Substitutions in a minibinder against a bacterial arsenate reductase family protein

The target was a bacterial protein classed among arsenate reductase and related proteins of the glutaredoxin family.

Target sequence: MLRSLLMTRVSQVCHCAFCIDANALRLAQRSGGMAKVEAVATWRDSTLFSDQERAALAYAEAVSATPPVVDDALKAALRHHFSEQAITEMTSLLAFQNLSARFNAALDIPSQGLCVMPGEKHDA

Starting minibinder sequence: GLKLIIKAALKAYRSGIDQILSAIKDKKLRRTVFSLLKEEAKFNLFDIADAYKNADPGLKKAVEKIKDIMEKGFFDNGDKLPSFKEIDDYFN

The predicted pose of the binder on its target:
């Protein structure tokens, strides 16, 4: 479930409408509804996310920024919630999603319209 | 077209997965990460193929064939990834 949350957030940061659609559907399926899907882009304003999920979301945004900046405070928050193995797995998934989302957005891969979200962009 | 996009994505994904794995020295963790990355790659590539089918239903048979090629050539390849040449050959 955390995995789908992170993949959705990276897709949003990269502005990949195709990726947002596909990953939001998976997040909705894994979380049992649309509540987290609708809140993920503005997670800081929501009470739906645990401290662990909030640390992971902050990390997803930091890794996906240009340039990426993962400061010491964020590293400490991650180590508080996650093992070294889990952080490596998360980082690998985040890096890969940046690769795929940027590829899809750059090549205008068609969105399927699987999971409509407010403010969703359809261009890539 | 679809075939060109899928070939390019497979090569990019192969390279990206190798790059990520090269930074992981622990053999057990590297195998776990490899499995996770293959699963994400499969989701993304199958979703791309389905997006093309959704946009053009005339591509249904081509999408089915391409998914079979990706499964047998890329994802059911044990602890290995195909070379760029092998990826090109899958579609010839």
């Amino acid at each position: 479930m955390l995995r789908s949350l992170l993949m959705t957030r990276v897709s949003q940061v990269c502005h990949c409408a195709f990726c947002i659609d596909a990953n939001a559907l998976r997040l909705a399926q894994r979380s049992g509804g649309m509540a987290k899907v609708e809140a993920v882009a503005t997670w800081r304003d929501s009470t739906l996310f645990s401290d662990q999920e909030r640390a992971a979301l902050a990390y997803a945004e930091a890794v996906s920024a240009t340039p990426p900046v993962v400061d010491d405070a964020l590293k400490a928050a991650l180590r508080h919630h996650f093992s070294e193995q889990a952080i490596t797995e998360m980082t690998s998934l985040l890096a890969f999603q940046n690769l795929s989302a940027r590829f899809n957005a750059a090549l205008d891969i068609p969105s399927q319209g699987l999971c409509v979200m407010p403010g969703e962009k359809h261009d890539a | 077209g679809l075939k060109l996009i899928i070939k390019a994505a497979l090569k990019a994904y192969r390279s990206g997965i190798d790059q990520i794995l090269s930074a992981i020295k622990d053999k057990k963790l590297r195998r776990t990460v490899f499995s996770l990355l293959k699963e994400e790659a499969k989701f993304n590539l199958f979703d791309i193929a389905d997006a093309y089918k959704n946009a053009d239903p005339g591509l249904k048979k081509a999408v089915e064939k391409i998914k079979d090629i990706m499964e047998k050539g890329f994802f059911d390849n044990g602890d290995k990834l195909p070379s760029f040449k092998e990826i090109d050959d899958y579609f010839n």

All structures and changes in binding described here were predicted by computation, and none was measured.

In the first trial, the Y13Q variant was predicted to recognize the target about as well as the starting design. Tyr13, in the binder's first helix, had rested against target Phe96, Leu99 and Ser100. Glutamine kept the Phe96 contact and formed a hydrogen bond with Ser100, which may have made up for the missing ring. The starting design remained the running best.

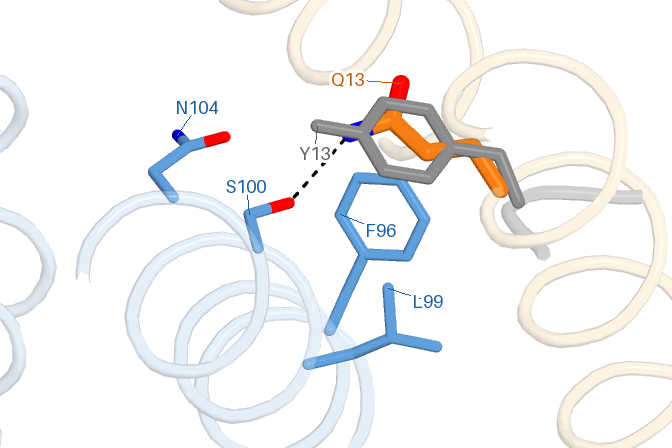
Y13Q with the old side chain in gray, the new one in orange, and target Phe96, Leu99, Ser100 and Asn104 in blue. These views use one predicted model apiece and draw its polar contacts as dashes; the discussion ignores those that don't recur across predictions.

Predicted binding with I20S worsened sharply, and the substitution was dropped. Ile20, also in the first helix, had lain against target Ser92 and Phe96. The variant could not be placed reliably on the target, so its contacts were unknown, but a small polar serine was probably a poor replacement for hydrocarbon beside an aromatic ring.

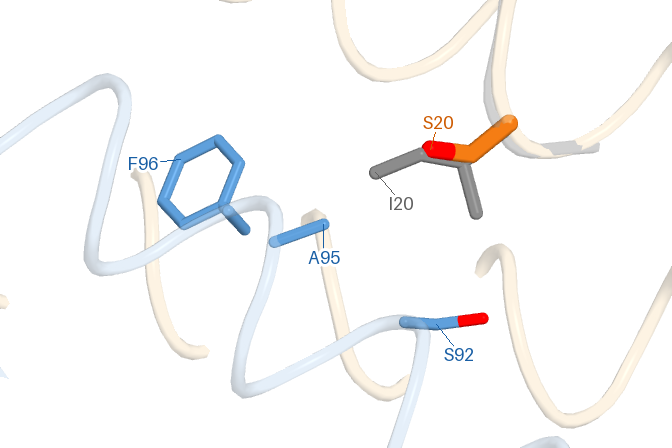
I20S with target Ser92, Ala95 and Phe96.

Swapped into the running best, L36W impaired modelled binding and was not kept. Leu36, in the binder's second helix, had touched target Glu89 and made a backbone hydrogen bond to target Arg3. Tryptophan retained Glu89 and reached target Leu93, but the hydrogen bond disappeared, perhaps because the larger ring shifted the local fit.

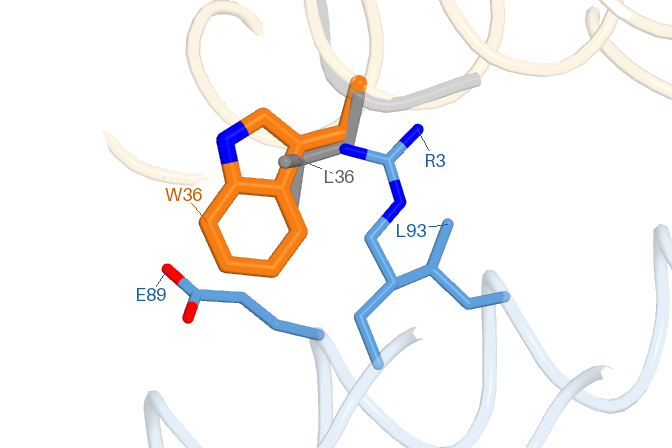
L36W with target Arg3, Glu89 and Leu93.

Checked in silico, T32K looked like an upgrade. Thr32, in the binder's second helix, had only grazed target Glu89. The longer, positively charged lysine lay along that glutamate and formed a salt bridge with it, a likely source of the gain. Farther along the helix, binder Asn44 gained a hydrogen bond to target Asn104. The T32K variant became the running best.

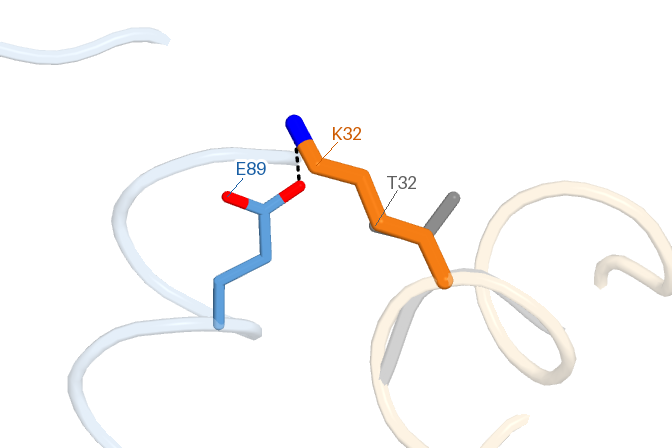
T32K with target Glu89.

The E40L substitution was predicted to reduce affinity and was set aside. Glu40, in the binder's second helix, had contacted target Arg3, Met7 and Phe96, forming a salt bridge with the arginine. Leucine met target Met7, Leu93 and Phe96, but the salt bridge went, as did the backbone hydrogen bond from binder Leu36 to Arg3. Nonpolar contact apparently could not replace the charge pairing.

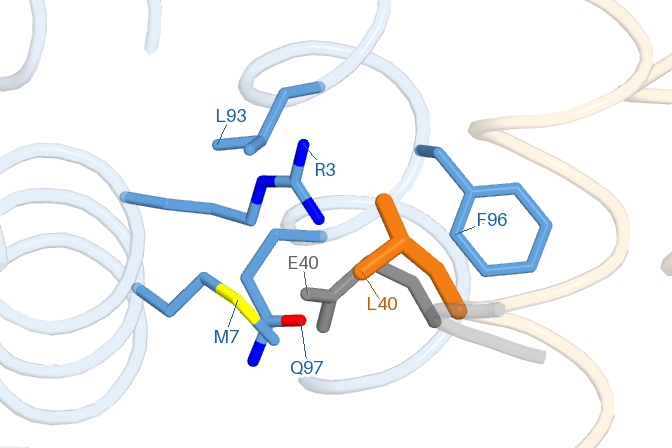
E40L with target Arg3, Met7, Leu93 and Phe96.

Given L37G, the variant was expected to fall far short of the running best, so leucine stayed. From the binder's second helix, Leu37 had covered target Ser92, Leu93 and Phe96. Glycine scarcely reached Phe96, and binder Tyr13 lost its contact with that ring too. Removing the side chain probably left a hydrophobic gap, and glycine may also have loosened the helix.

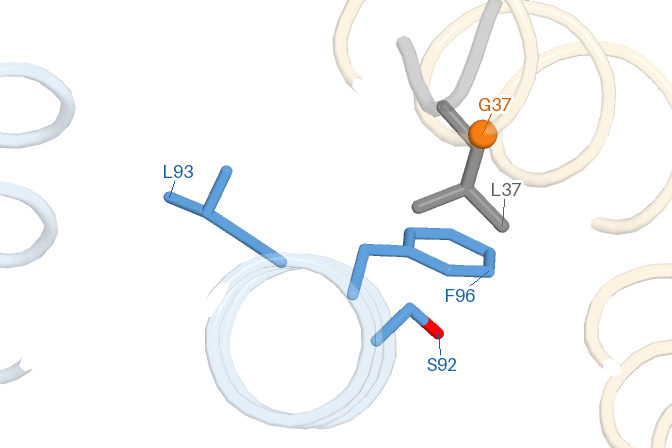
L37G with target Ser92, Leu93 and Phe96.

In the I20T variant, predicted recognition of the target was poorer, and isoleucine was retained. Threonine still touched target Ser92, but neither it nor binder Ile17 held on to target Phe96. Threonine is branched like isoleucine, though shorter and polar. Together with the larger loss for serine, this suggested that the position needed nonpolar bulk.

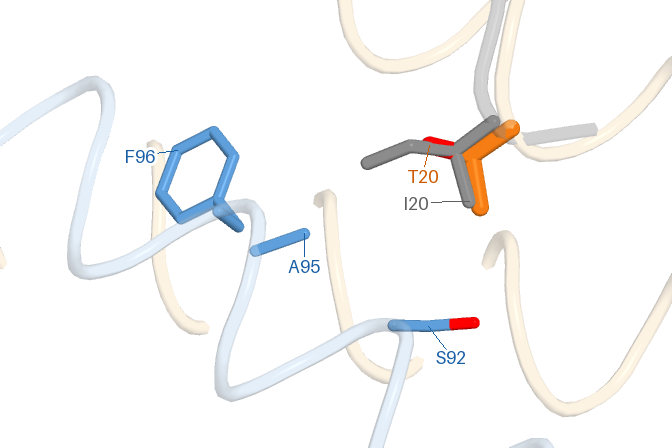
I20T with target Ser92, Ala95 and Phe96.

Computed binding with E71Q held about level, leaving the running best unchanged. Neither glutamate nor glutamine at this site in the binder's third helix made lasting contact with the target, so the charge seemed to matter little.

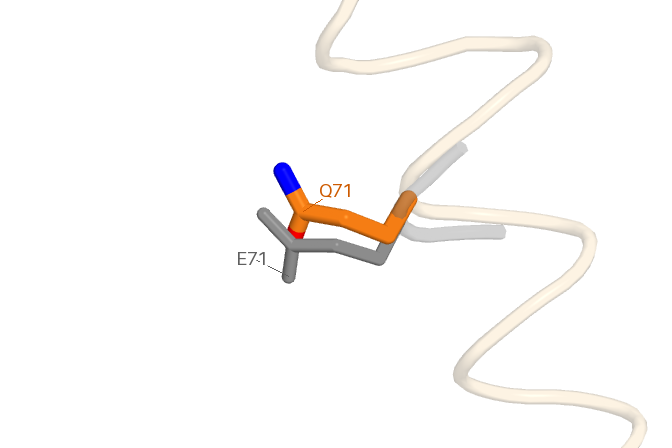
E71Q, with no target residue near enough to draw.

Introduced into the running best, A41K severely impaired predicted binding and was discarded. The methyl group of Ala41, in the binder's second helix, had sat against target Phe96. No dependable bound arrangement emerged for the variant. A long, charged side chain plausibly could not fit where so small a group had met the ring.

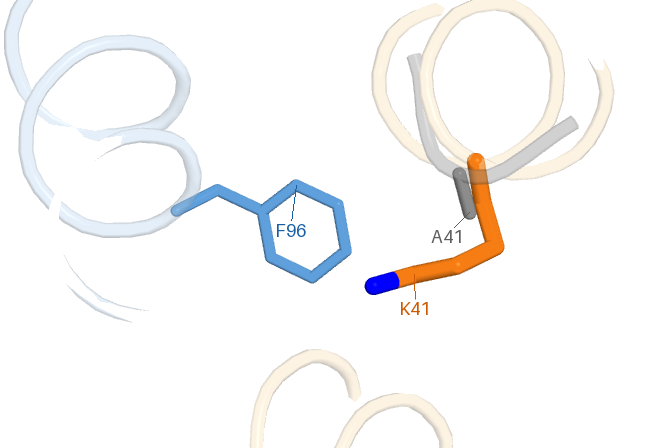
A41K with target Phe96.

On computational testing, E40K looked like a major downgrade and was not adopted. Lysine kept the glutamate's contacts with target Met7 and Phe96 and added hydrogen bonds to target Asn23 and Gln97. However, it gave up the salt bridge to target Arg3 and put a positive charge near target Arg26. Reversing the charge beside these arginines probably cost more than the hydrogen bonds returned.

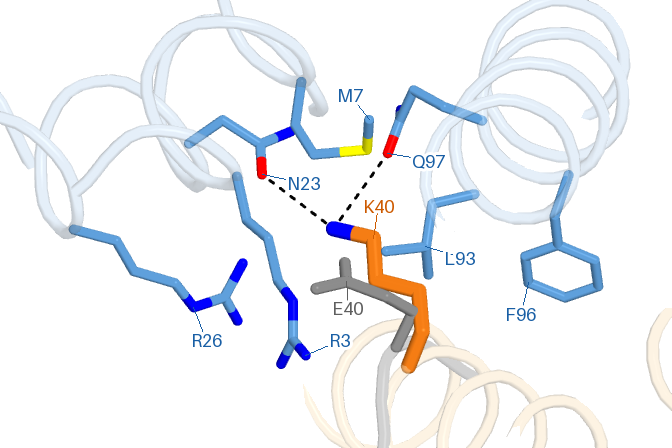
E40K with target Arg3, Met7, Asn23, Arg26, Phe96 and Gln97.

The prediction classed D47N as affinity-enhancing. Asp47, in the binder's second helix, had touched target Phe18, with a salt bridge to target Arg26 and a backbone hydrogen bond to target Gln112. Neutral asparagine lost only the salt bridge and added a further hydrogen bond to Gln112, its amide being able to donate as well as accept. Meanwhile, Arg26 paired with binder Glu40, so the new bond may have come at little cost. D47N joined T32K in the running best.

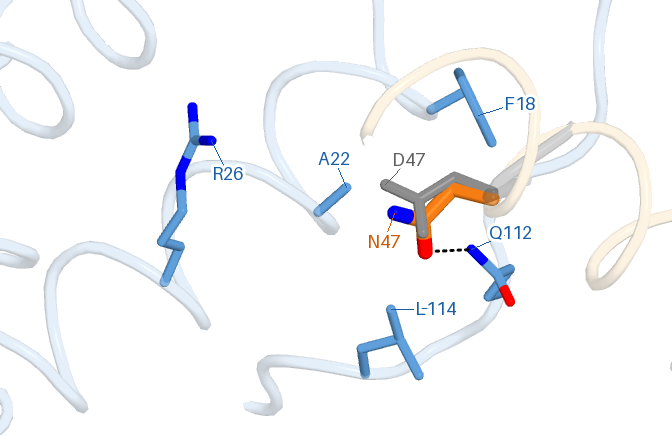
D47N with target Phe18, Ala22, Arg26 and Gln112.

With E39W, the variant was expected to bind less well than the running best, and it was not carried forward. Glu39, in the binder's second helix, had formed a salt bridge with target Arg3. Tryptophan leaned on target Arg26 instead, and binder Glu40 also lost its bridge to Arg3. Depriving that arginine of its acidic partners was the likely cause.

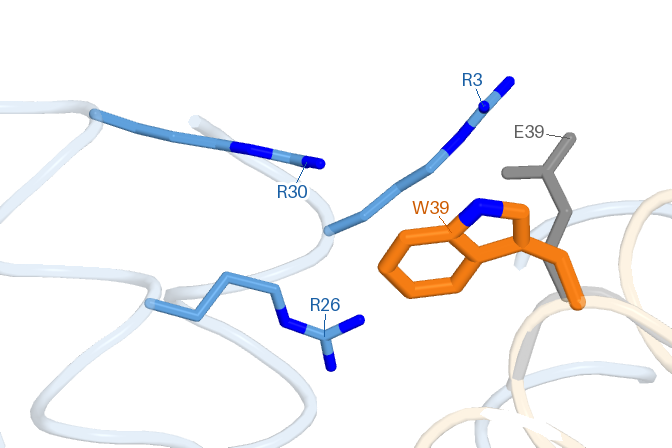
E39W with target Arg3, Arg26 and Arg30.

In the S15N variant, modelled recognition was essentially intact, and the running best stood. Although this position belonged to the binder's first helix, neither serine nor asparagine engaged the target consistently, which fitted the lack of effect.

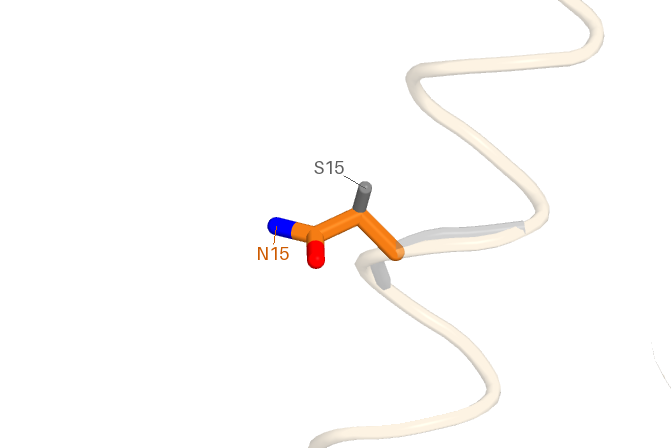
S15N, with no target residue near enough to draw.

Predicted binding with A41I worsened greatly, so alanine remained. Isoleucine touched target Phe96 as alanine had, but binder Ile17 and Ile20 both lost their contacts with the ring. Since a nonpolar replacement had now fared poorly along with the charged lysine, the constraint appeared to be size: extra bulk probably held neighboring side chains off the target.

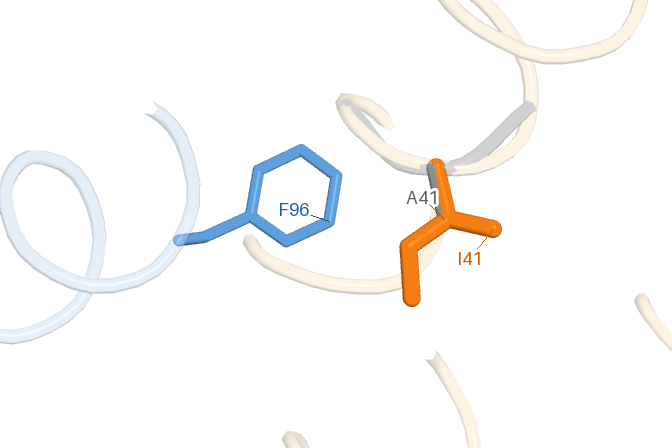
A41I with target Phe96.

Placed in the running best, I5W did not appreciably alter computed binding and was not retained. Ile5, early in the binder's first helix, had only brushed target Phe103, Leu107 and Ile109. Tryptophan settled against Phe103 and Leu107, but binder Ala8 lost Phe103 and binder Asn47 lost its hydrogen bonds to target Gln112. The gains and losses may have cancelled.

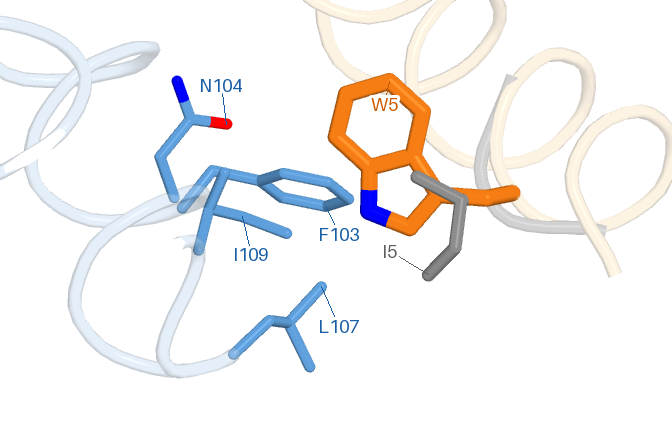
I5W with target Phe103, Leu107 and Ile109.

Evaluated in silico, V63A looked like an improvement. Neither valine nor the smaller alanine at this site in the binder's third helix had a stable target contact, so direct contacts did not explain the result. Elsewhere, binder Tyr13 gained contact with target Phe103 and a hydrogen bond to target Asn104, while binder Tyr52 met target Pro110. Repacking within the binder might have reseated its helices. V63A was carried forward with T32K and D47N.

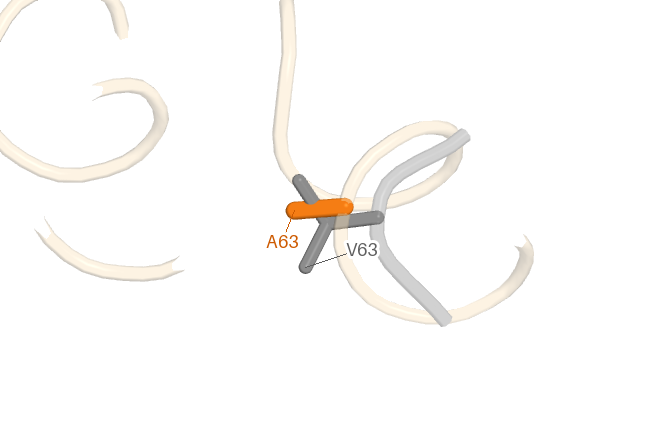
V63A, with no target residue near enough to draw.

E40W was predicted to be strongly affinity-reducing and was left out. Tryptophan spread more widely than glutamate, over target Arg3, Ser4, Met7, Arg26, Leu93 and Phe96, but could not keep the salt bridges to the arginines. Binder Glu39 picked up a bridge to Arg26, yet binder Lys32 came near the like-charged Arg3, and binder Tyr13 lost target Phe103 and Asn104. Lost charge and added bulk probably outweighed the broader contact.

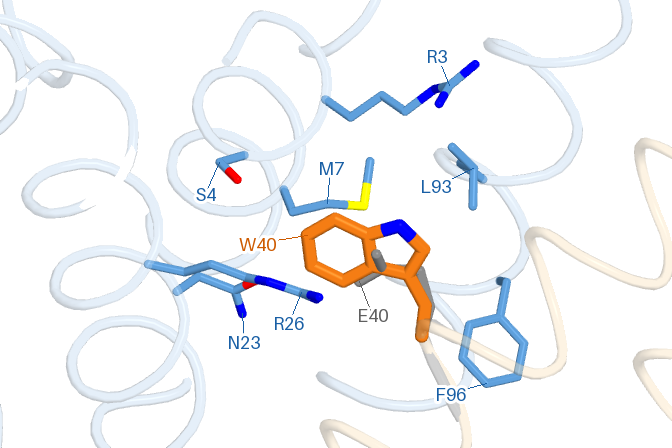
E40W with target Arg3, Met7, Arg26, Leu93 and Phe96.

Given F43H, the variant was expected to trail the running best, and phenylalanine was kept. In the binder's second helix, both rings lay against target Ala22, Asn23 and Arg26, so the local contacts offered no clear explanation. Histidine is smaller and more polar, and it may have altered the binder's seating, since binder Ala12 and Tyr13 lost target Phe103 and Tyr13 lost its hydrogen bond to target Asn104.

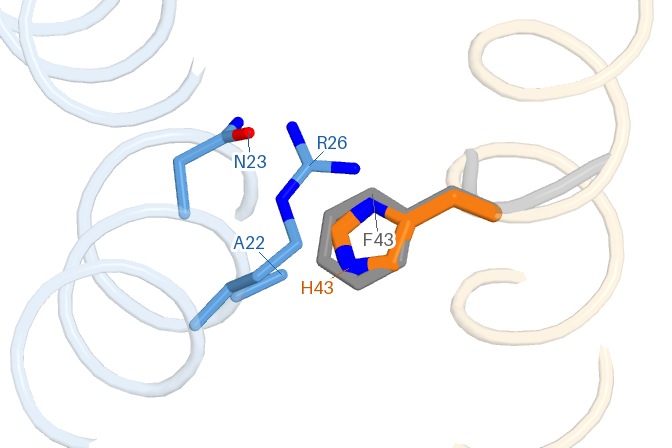
F43H with target Ala22, Asn23 and Arg26.

In the Y13P variant, predicted recognition was much poorer, and tyrosine stayed. Binder Tyr13 had by then spanned target Phe96, Leu99, Ser100 and Phe103 and bonded to target Asn104, whereas proline reached only Phe96. Unlike the glutamine tolerated earlier, proline offered no side-chain hydrogen bond, and its lack of a backbone amide hydrogen probably disturbed the first helix.

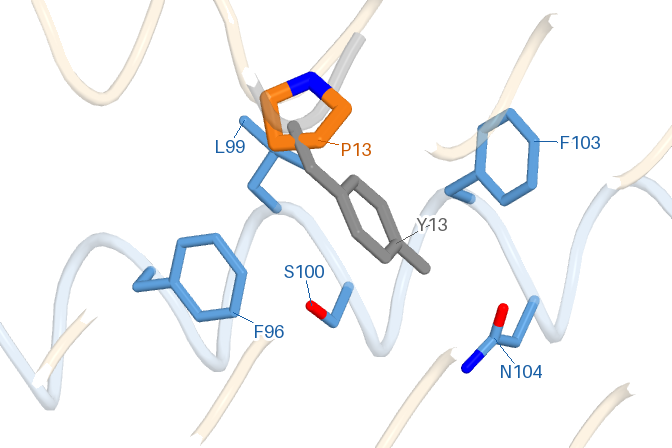
Y13P with target Phe96, Leu99, Ser100, Phe103 and Asn104.

The best design overall carried T32K, D47N and V63A. It was predicted to bind far better than the starting design, and its interface was modelled with confidence.

Final sequence: GLKLIIKAALKAYRSGIDQILSAIKDKKLRRKVFSLLKEEAKFNLFNIADAYKNADPGLKKAAEKIKDIMEKGFFDNGDKLPSFKEIDDYFN

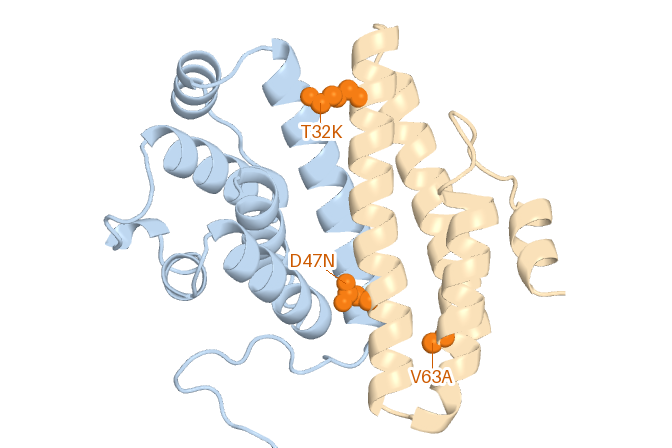
The final complex, with the target in pale blue, the binder in pale orange, and the T32K, D47N and V63A side chains as orange spheres.

The predictions favored a close hydrophobic fit around target Phe96, supplied by binder Tyr13, Ile17, Ile20, Leu37 and Ala41. Binder positions 20 and 37 needed substantial nonpolar side chains, while position 41 needed a small one. Position 13 accepted tyrosine or, in the starting design, glutamine. Toward the edges, leucine was preferred to tryptophan at position 36, and phenylalanine to histidine at 43.

Around that core, the predictions favored matched polar partners: glutamates at binder positions 39 and 40 for target Arg3 and Arg26, lysine at 32 for target Glu89, and asparagine at 47 for target Gln112. Alanine at binder position 63 helped from outside the interface. They disfavored shrinking the hydrophobic side chains at 20 and 37, crowding Phe96 from position 41, putting proline at 13, and trading the acids at 39 and 40 for hydrophobic groups or, at 40, a positive charge.